Client: My target is an ESAT-6-like protein from Brevibacterium. The site runs along two of its helices and includes a tryptophan in the loop between them.

The target sequence is: MAVIQVDAQEIEATVTRTRESCTVLHNEAASLMSHLRSLENSWRGGAAESFQQLAGEWEVVQRQVQESIESIRDALSAAGVQYSEVEEANRKRFSR

My starting minibinder, 85 residues long, is: MSERERRARELVRLFRAASRFADDVGGDRAYALAIAVISVAIKAIEAIIADGPDDPKVPDYRAALREMRRDRRRFRRLLRRVRAA

Predicted starting complex, target first:
């Protein structure tokens, strides 16, 4: 069905775009974690205390980022599988 | 390029990645996550300014803060709308 094909293409484009944005966020979050350890060594005095607290806050948030991205990737994979199964079933139903 | 400027550029990339992520995914959890990430980036830029208030790049850091705060307000509104539904 033409409507099914259009909806399928839109779903696939959304899945692709979302996977890309998840990857970019993951990479930037991992990079910041690596660099916060270096920043901690560079800061002294009052600024050092503020950065130690910030590093702790970031560690919590970074874990939430990782967990959320994994959950979203799993959901996107499941949606892709479900779409493929529906498309296969529709193809068989309408091929007659 | 100074160490402060390198750090600030990393934070801007993180902020933009979080905003793009939240716009692409949408919904309660994505908006909340972006708010949290952007809030950390804001605090980090504020700390960079405090460390070098005479840095000639401070106006650029303040411009980044304005963008980050604008997007955080936007995601806070989106989050409220989703939770009200």

Consultant: Every structure and binding verdict here is a prediction from a modelled interface, not a measurement. The binder meets the site with its first and second helices. We compare each design with the parent sequence, meaning the best one so far.

Client: Does A36K, in the binder's second helix, leave binding intact?

Consultant: Yes, and it is predicted to improve it greatly. The alanine rests against target V61. Lysine keeps that contact and adds a hydrogen bond to target Q64, so the gain plausibly comes from a side chain with both a nonpolar stem and a polar tip. A36K joins the parent sequence.

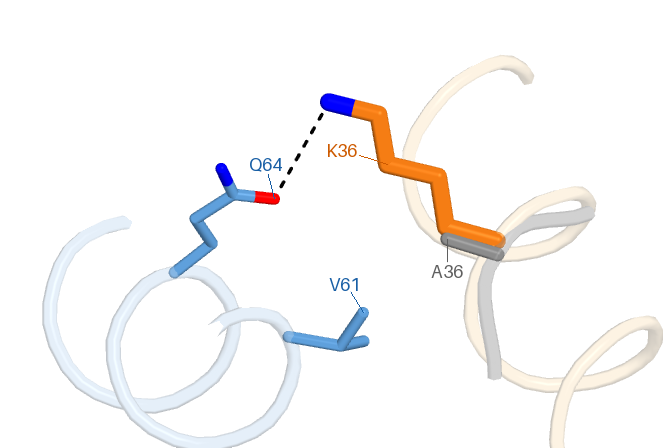
A36K beside target V61 and Q64, with the old side chain gray, the new one orange and target residues blue. Only one of the repeated predictions is pictured each time, with dashes for its possible hydrogen bonds; the text goes by what most predictions agree on, which may be fewer bonds.

Client: Would A18L, in the first helix, bind better or worse than the parent sequence?

Consultant: Far worse, by prediction. The alanine only grazes target L25, and with leucine the binder has no reliable placement. There may be too little room for a side chain that long. A18 stays.

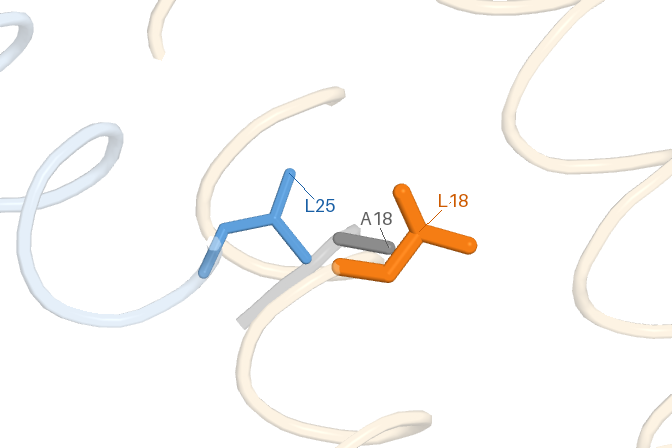
A18L beside target L25.

Client: How would you characterise the impact of R29E, in the second helix, on the bound state?

Consultant: The modelled bound state is probably destabilised. Arginine lightly brushes target S68 and S71, while glutamate makes no consistent contact, although binder A17 picks up target E28. Such marginal contacts explain little. We keep R29.

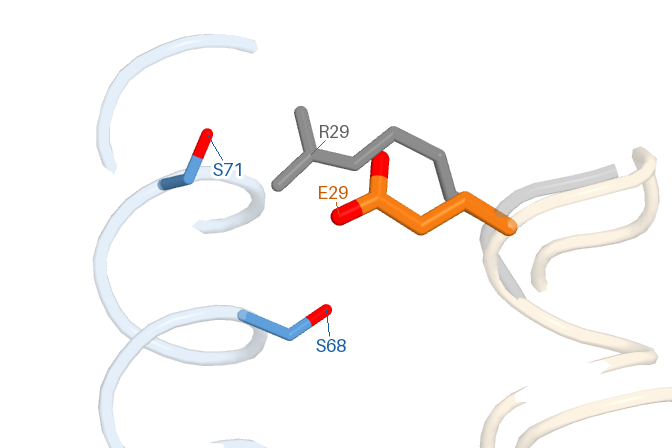
R29E near target S68 and S71.

Client: What would you expect from A44F, also in the second helix?

Consultant: Expect stronger binding. Alanine hardly reaches target L54, whereas phenylalanine nestles against target L36, F51 and L54. The ring appears to cover a hydrophobic patch that a methyl group leaves open. A44F is carried forward alongside A36K.

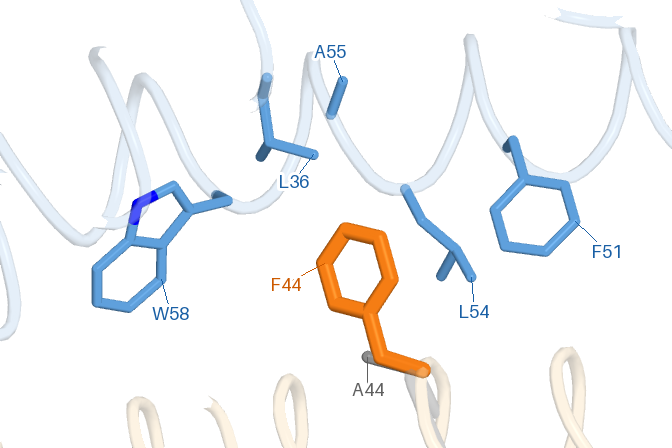
A44F among target L36, F51, L54, A55 and W58.

Client: Would K43Y, next door, raise or lower binding?

Consultant: Lower it sharply, the prediction says. Lysine lies against target L54 and forms a salt bridge with target E57. Tyrosine trades both for packing and a hydrogen bond with target S50. New contacts appear at target S42 and W43, but binder F21 loses target I72 and binder K36 loses target V61. The gains apparently cannot replace the charge pair and lost packing, so K43 stays.

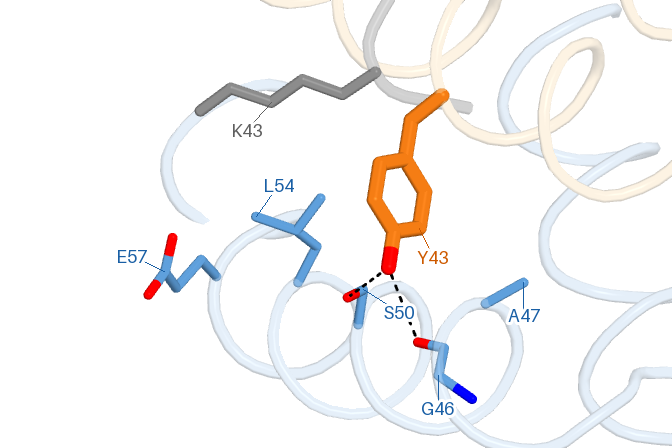
K43Y with target S50, L54 and E57.

Client: Does F21Q, in the first helix, leave binding intact?

Consultant: No, it severely impairs predicted binding. Phenylalanine touches target C22, L25 and I72, spanning both target helices. With glutamine, no convincing bound arrangement emerges, presumably because a polar amide suits this greasy surface poorly. We keep F21.

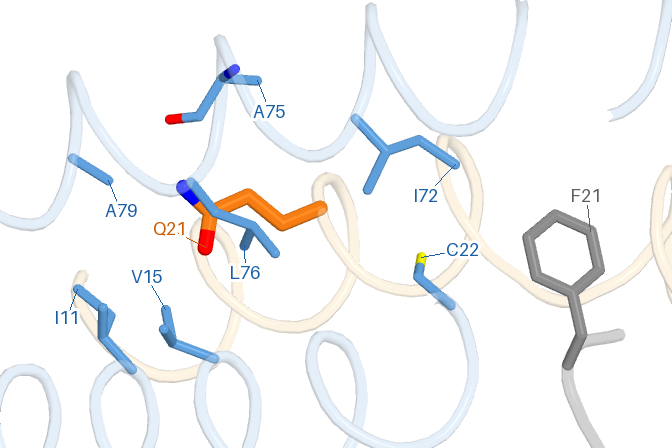
F21Q laid onto the earlier design's pose, with target residues including C22, I72 and L76.

Client: Would V37A, in the second helix, bind better or worse than the parent sequence?

Consultant: Much worse, as modelled. Valine presses against target W58, which alanine scarcely reaches. Removing two methyl groups likely leaves a gap beside the tryptophan ring. V37 stays.

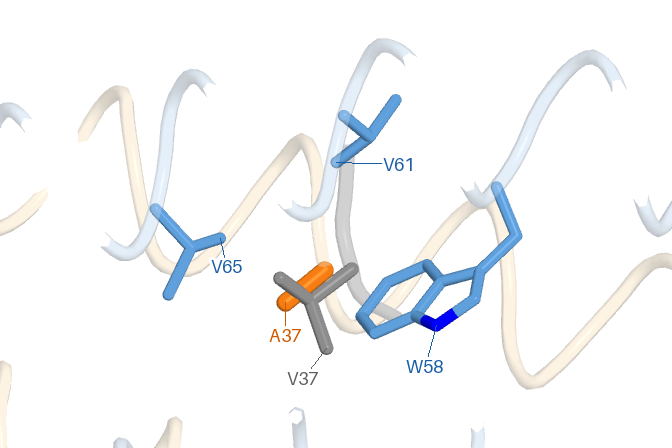
V37A beside target W58, V61 and V65.

Client: How does F44W affect the bound state?

Consultant: It is predicted to be strongly destabilised. Phenylalanine fits against target L36, F51 and L54, but the tryptophan design cannot be placed with confidence. Since alanine also does worse than phenylalanine, I infer that this patch rewards bulk only up to a point. We keep F44.

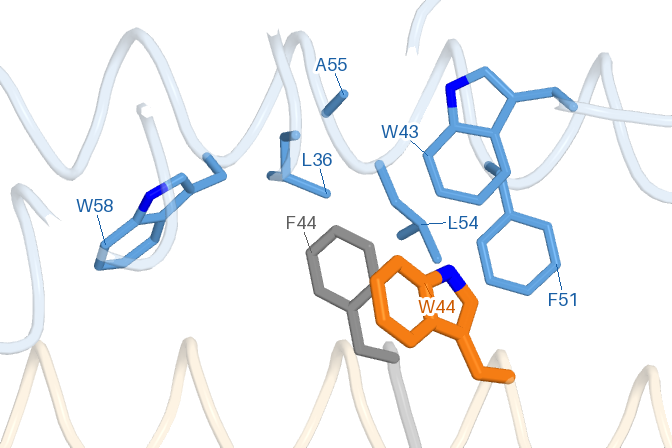
F44W laid onto the earlier design's pose, with target L36, W43, F51, L54 and W58.

Client: What would you expect if V40R were applied to the second helix?

Consultant: Expect much weaker binding. Valine sits on target W58, while arginine lies against target S50, F51 and L54, and the binder shifts. Binder F21 exchanges target I72 for V65, binder E10 loses its hydrogen bond to target H35, and binder L33 leaves target Q64. A long, charged side chain seems to disturb the fit along the whole interface. V40 stays.

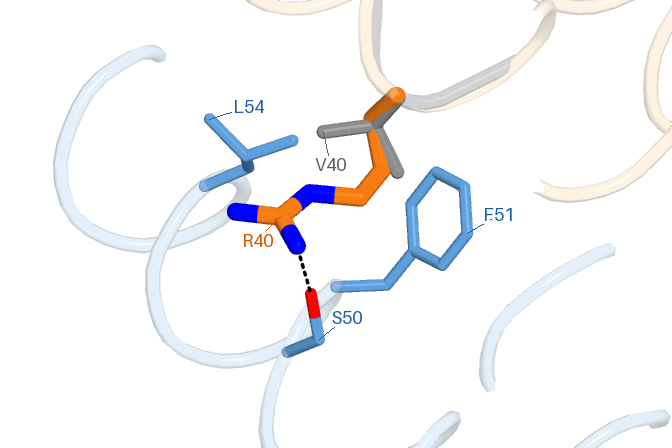
V40R with target S50, F51 and L54, the old binder laid onto the new pose.

Client: Relative to the parent sequence, would L33M raise or lower binding?

Consultant: It is expected to lower it substantially. This second-helix leucine contacts target Q64 and V65, and methionine leaves the binder's position uncertain. Both are hydrophobic, so the longer, more flexible, unbranched shape may be the trouble. We keep L33.

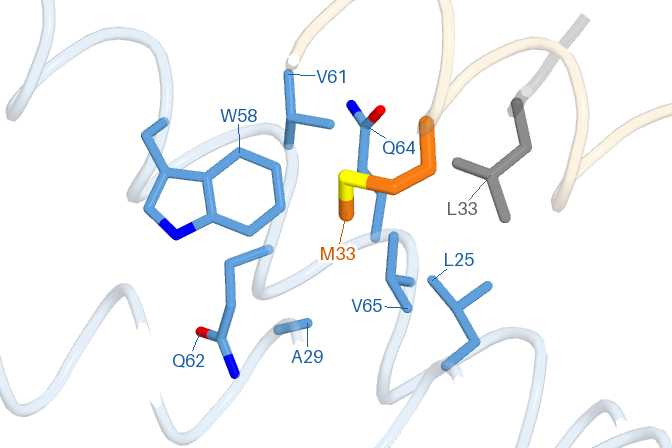
L33M laid onto the earlier design's pose, with target residues including V61, Q64 and V65.

Client: Does A17I, in the first helix, leave binding intact?

Consultant: No, computed binding suffers badly. Alanine touches target V24 and L25, and isoleucine adds target E28. Other binder residues gain contacts with target S21, L32 and S71, but binder L14 loses target A29, binder R20 loses target S21, and binder D24 loses its salt bridge to target R17. The extra bulk may keep the helix from seating closely. A17 stays.

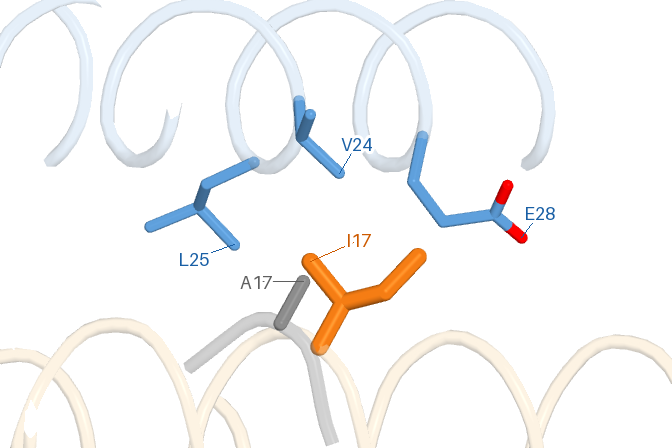
A17I against target V24, L25 and E28.

Client: Would A17M bind better or worse than the parent sequence?

Consultant: Far worse, according to the prediction. Alanine's fit against target V24 and L25 gives way to a complex with no dependable arrangement. Branched and flexible replacements both do poorly, which suggests that small size matters here. We keep alanine.

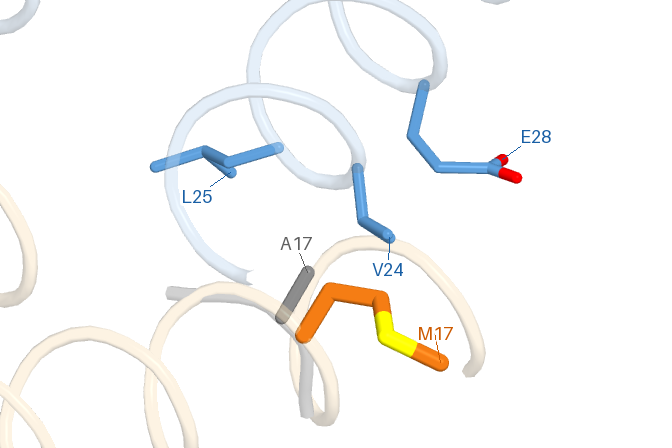
A17M with target V24, L25 and E28.

Client: How would you characterise the impact of L14R, a turn earlier in that helix?

Consultant: The computed bound state is heavily destabilised. Leucine reaches target E28, A29 and W58, bridging the two target helices, and the arginine design finds no trustworthy placement. Burying a charge there probably costs more than pairing with target E28 could repay. L14 stays.

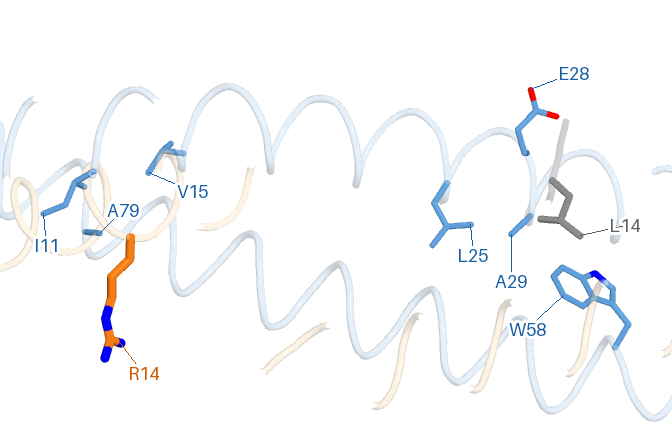
L14R laid onto the earlier design's pose, with target residues including E28, A29 and W58.

Client: What would you expect from K43M?

Consultant: Expect far weaker binding. Methionine preserves lysine's contact with target L54 but cannot form the salt bridge to target E57. Tyrosine loses that bridge too, so both designs point to the positive charge as the important feature. We keep K43.

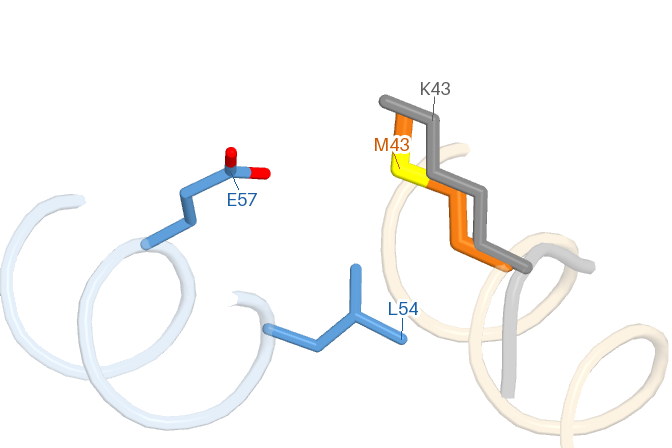
K43M beside target L54 and E57.

Client: Would R7L, early in the first helix, raise or lower binding?

Consultant: Raise it, by prediction. Arginine lies against target L39 and W43, while leucine settles on target H35. Binder R6 also gains target H35, and binder D51 meets target A47, although binder E10 comes near the like-charged target E28. A shorter, uncharged side chain may let this end seat better, but the contacts offer no single cause. R7L joins A36K and A44F in the parent sequence.

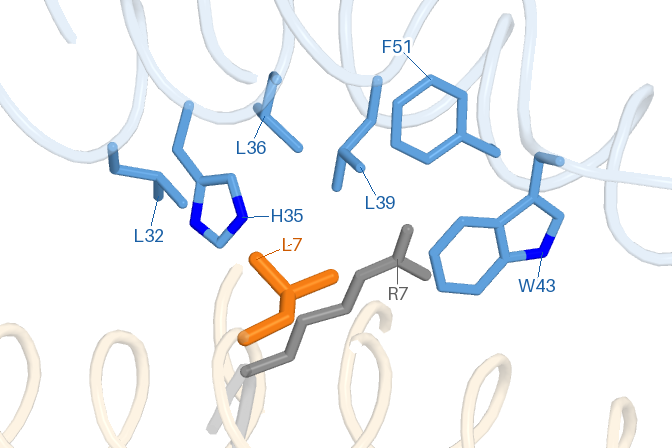
R7L with target residues including H35, L39 and W43.

Client: Does A18V leave binding intact?

Consultant: Yes, predicted binding is essentially untouched. Valine turns alanine's glancing contact with target L25 into fuller packing. Binder E3 gains a hydrogen bond to target H35, while binder E10 moves away from target E28 and loses its contacts with target L32. The position seems to have room for valine, if not leucine, but without a clear gain A18 stays.

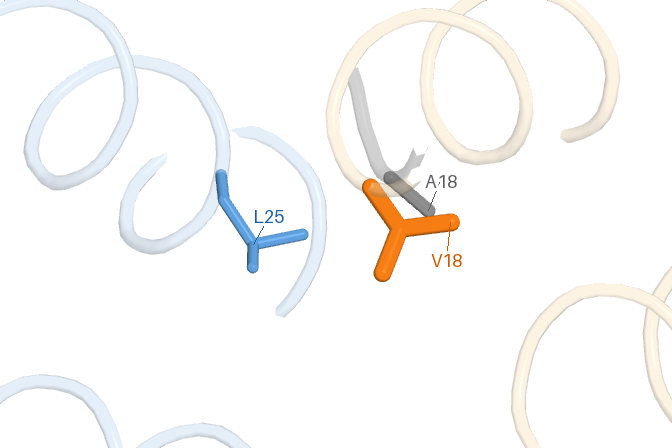
A18V beside target L25.

Client: Would D51E, in the second helix, bind better or worse than the parent sequence?

Consultant: Much worse, as computed. Aspartate rests on target A47, whereas glutamate holds no lasting contact. The binder shifts, and its L33 loses target V65. The charge is the same, so length may matter, though the contacts do not fully explain so large a drop. We keep D51.

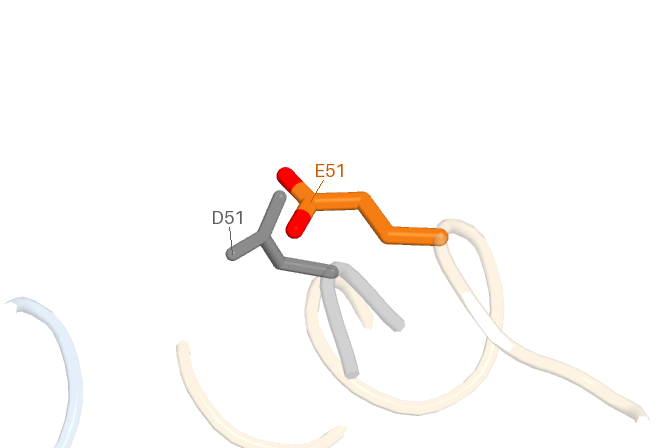
D51E with the old binder laid onto the new pose and no target residue close enough to draw.

Client: How does E10Q, in the first helix, affect the bound state?

Consultant: The modelled bound state is about as stable as before. Glutamate hydrogen-bonds to target S31, H35 and the backbone of L32, and packs against L32 and H35. Glutamine keeps most of this, with the backbone bond moving to target S31. It also removes the like-charge pairing with target E28, which apparently costs little. E10 stays.

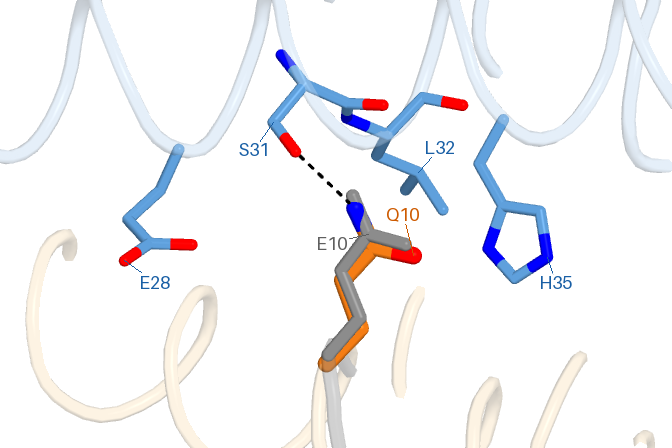
E10Q among target E28, S31, L32 and H35.

Client: What would you expect from L33V?

Consultant: Expect roughly unchanged binding. Valine keeps leucine's contact with target V65 and gives up target Q64, while binder F21 gains target I69 and binder V40 gains target V61. These adjustments may offset one another. Set beside methionine, this suggests a preference for compact, branched side chains. We keep L33.

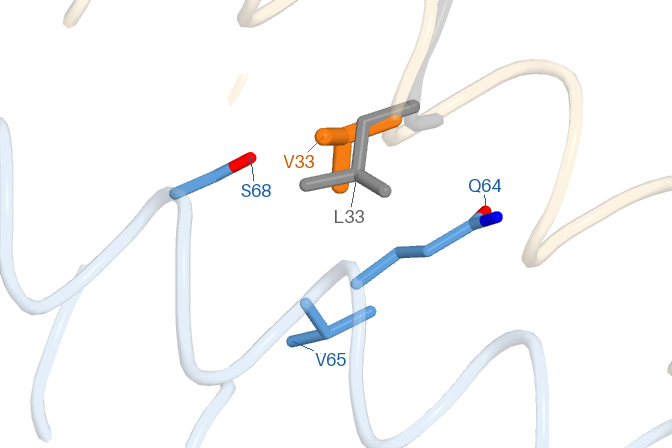
L33V near target Q64, V65 and S68.

Client: Which design is best overall?

Consultant: The one carrying R7L, A36K and A44F. It is predicted to bind far better than the starting sequence, and its interface is modelled with confidence.

Its sequence is: MSERERLARELVRLFRAASRFADDVGGDRAYALAIKVISVAIKFIEAIIADGPDDPKVPDYRAALREMRRDRRRFRRLLRRVRAA

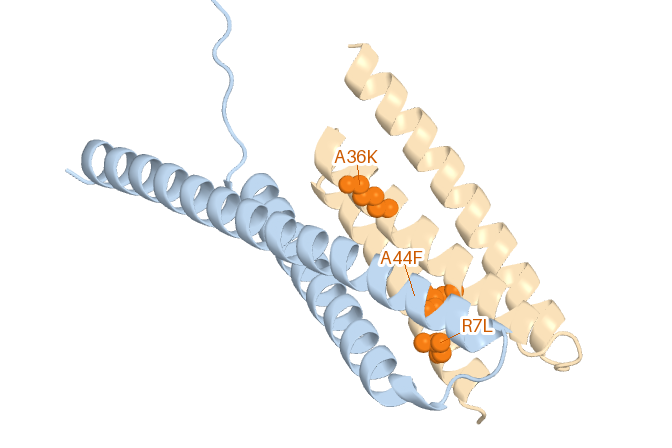
The whole final complex, with the target pale blue, the binder pale orange and the side chains changed by R7L, A36K and A44F as orange spheres.

Client: So what does this target want from a binder?

Consultant: The predictions favor a closely fitted hydrophobic core. Binder L14, V37 and V40 gather around target W58, binder F21 spans target C22, L25 and I72, and binder F44 covers target L36, F51 and L54. On the binder, leucine is preferred to arginine at 7, position 33 takes leucine or valine, 17 does best as alanine, and 18 accepts alanine or valine.

Around that core, they favor lysines with polar partners: binder K36 with target Q64, and binder K43 with target E57. Binder position 10 can be glutamate or glutamine, while its D51, and probably R29, are worth keeping.

They argue against polar or charged side chains at binder positions 14, 21 and 40, against trimming 37, and against removing the charge at 43. Hydrophobic side chains also need the appropriate size and shape, so avoid isoleucine or methionine at 17, leucine at 18, methionine at 33 and tryptophan at 44.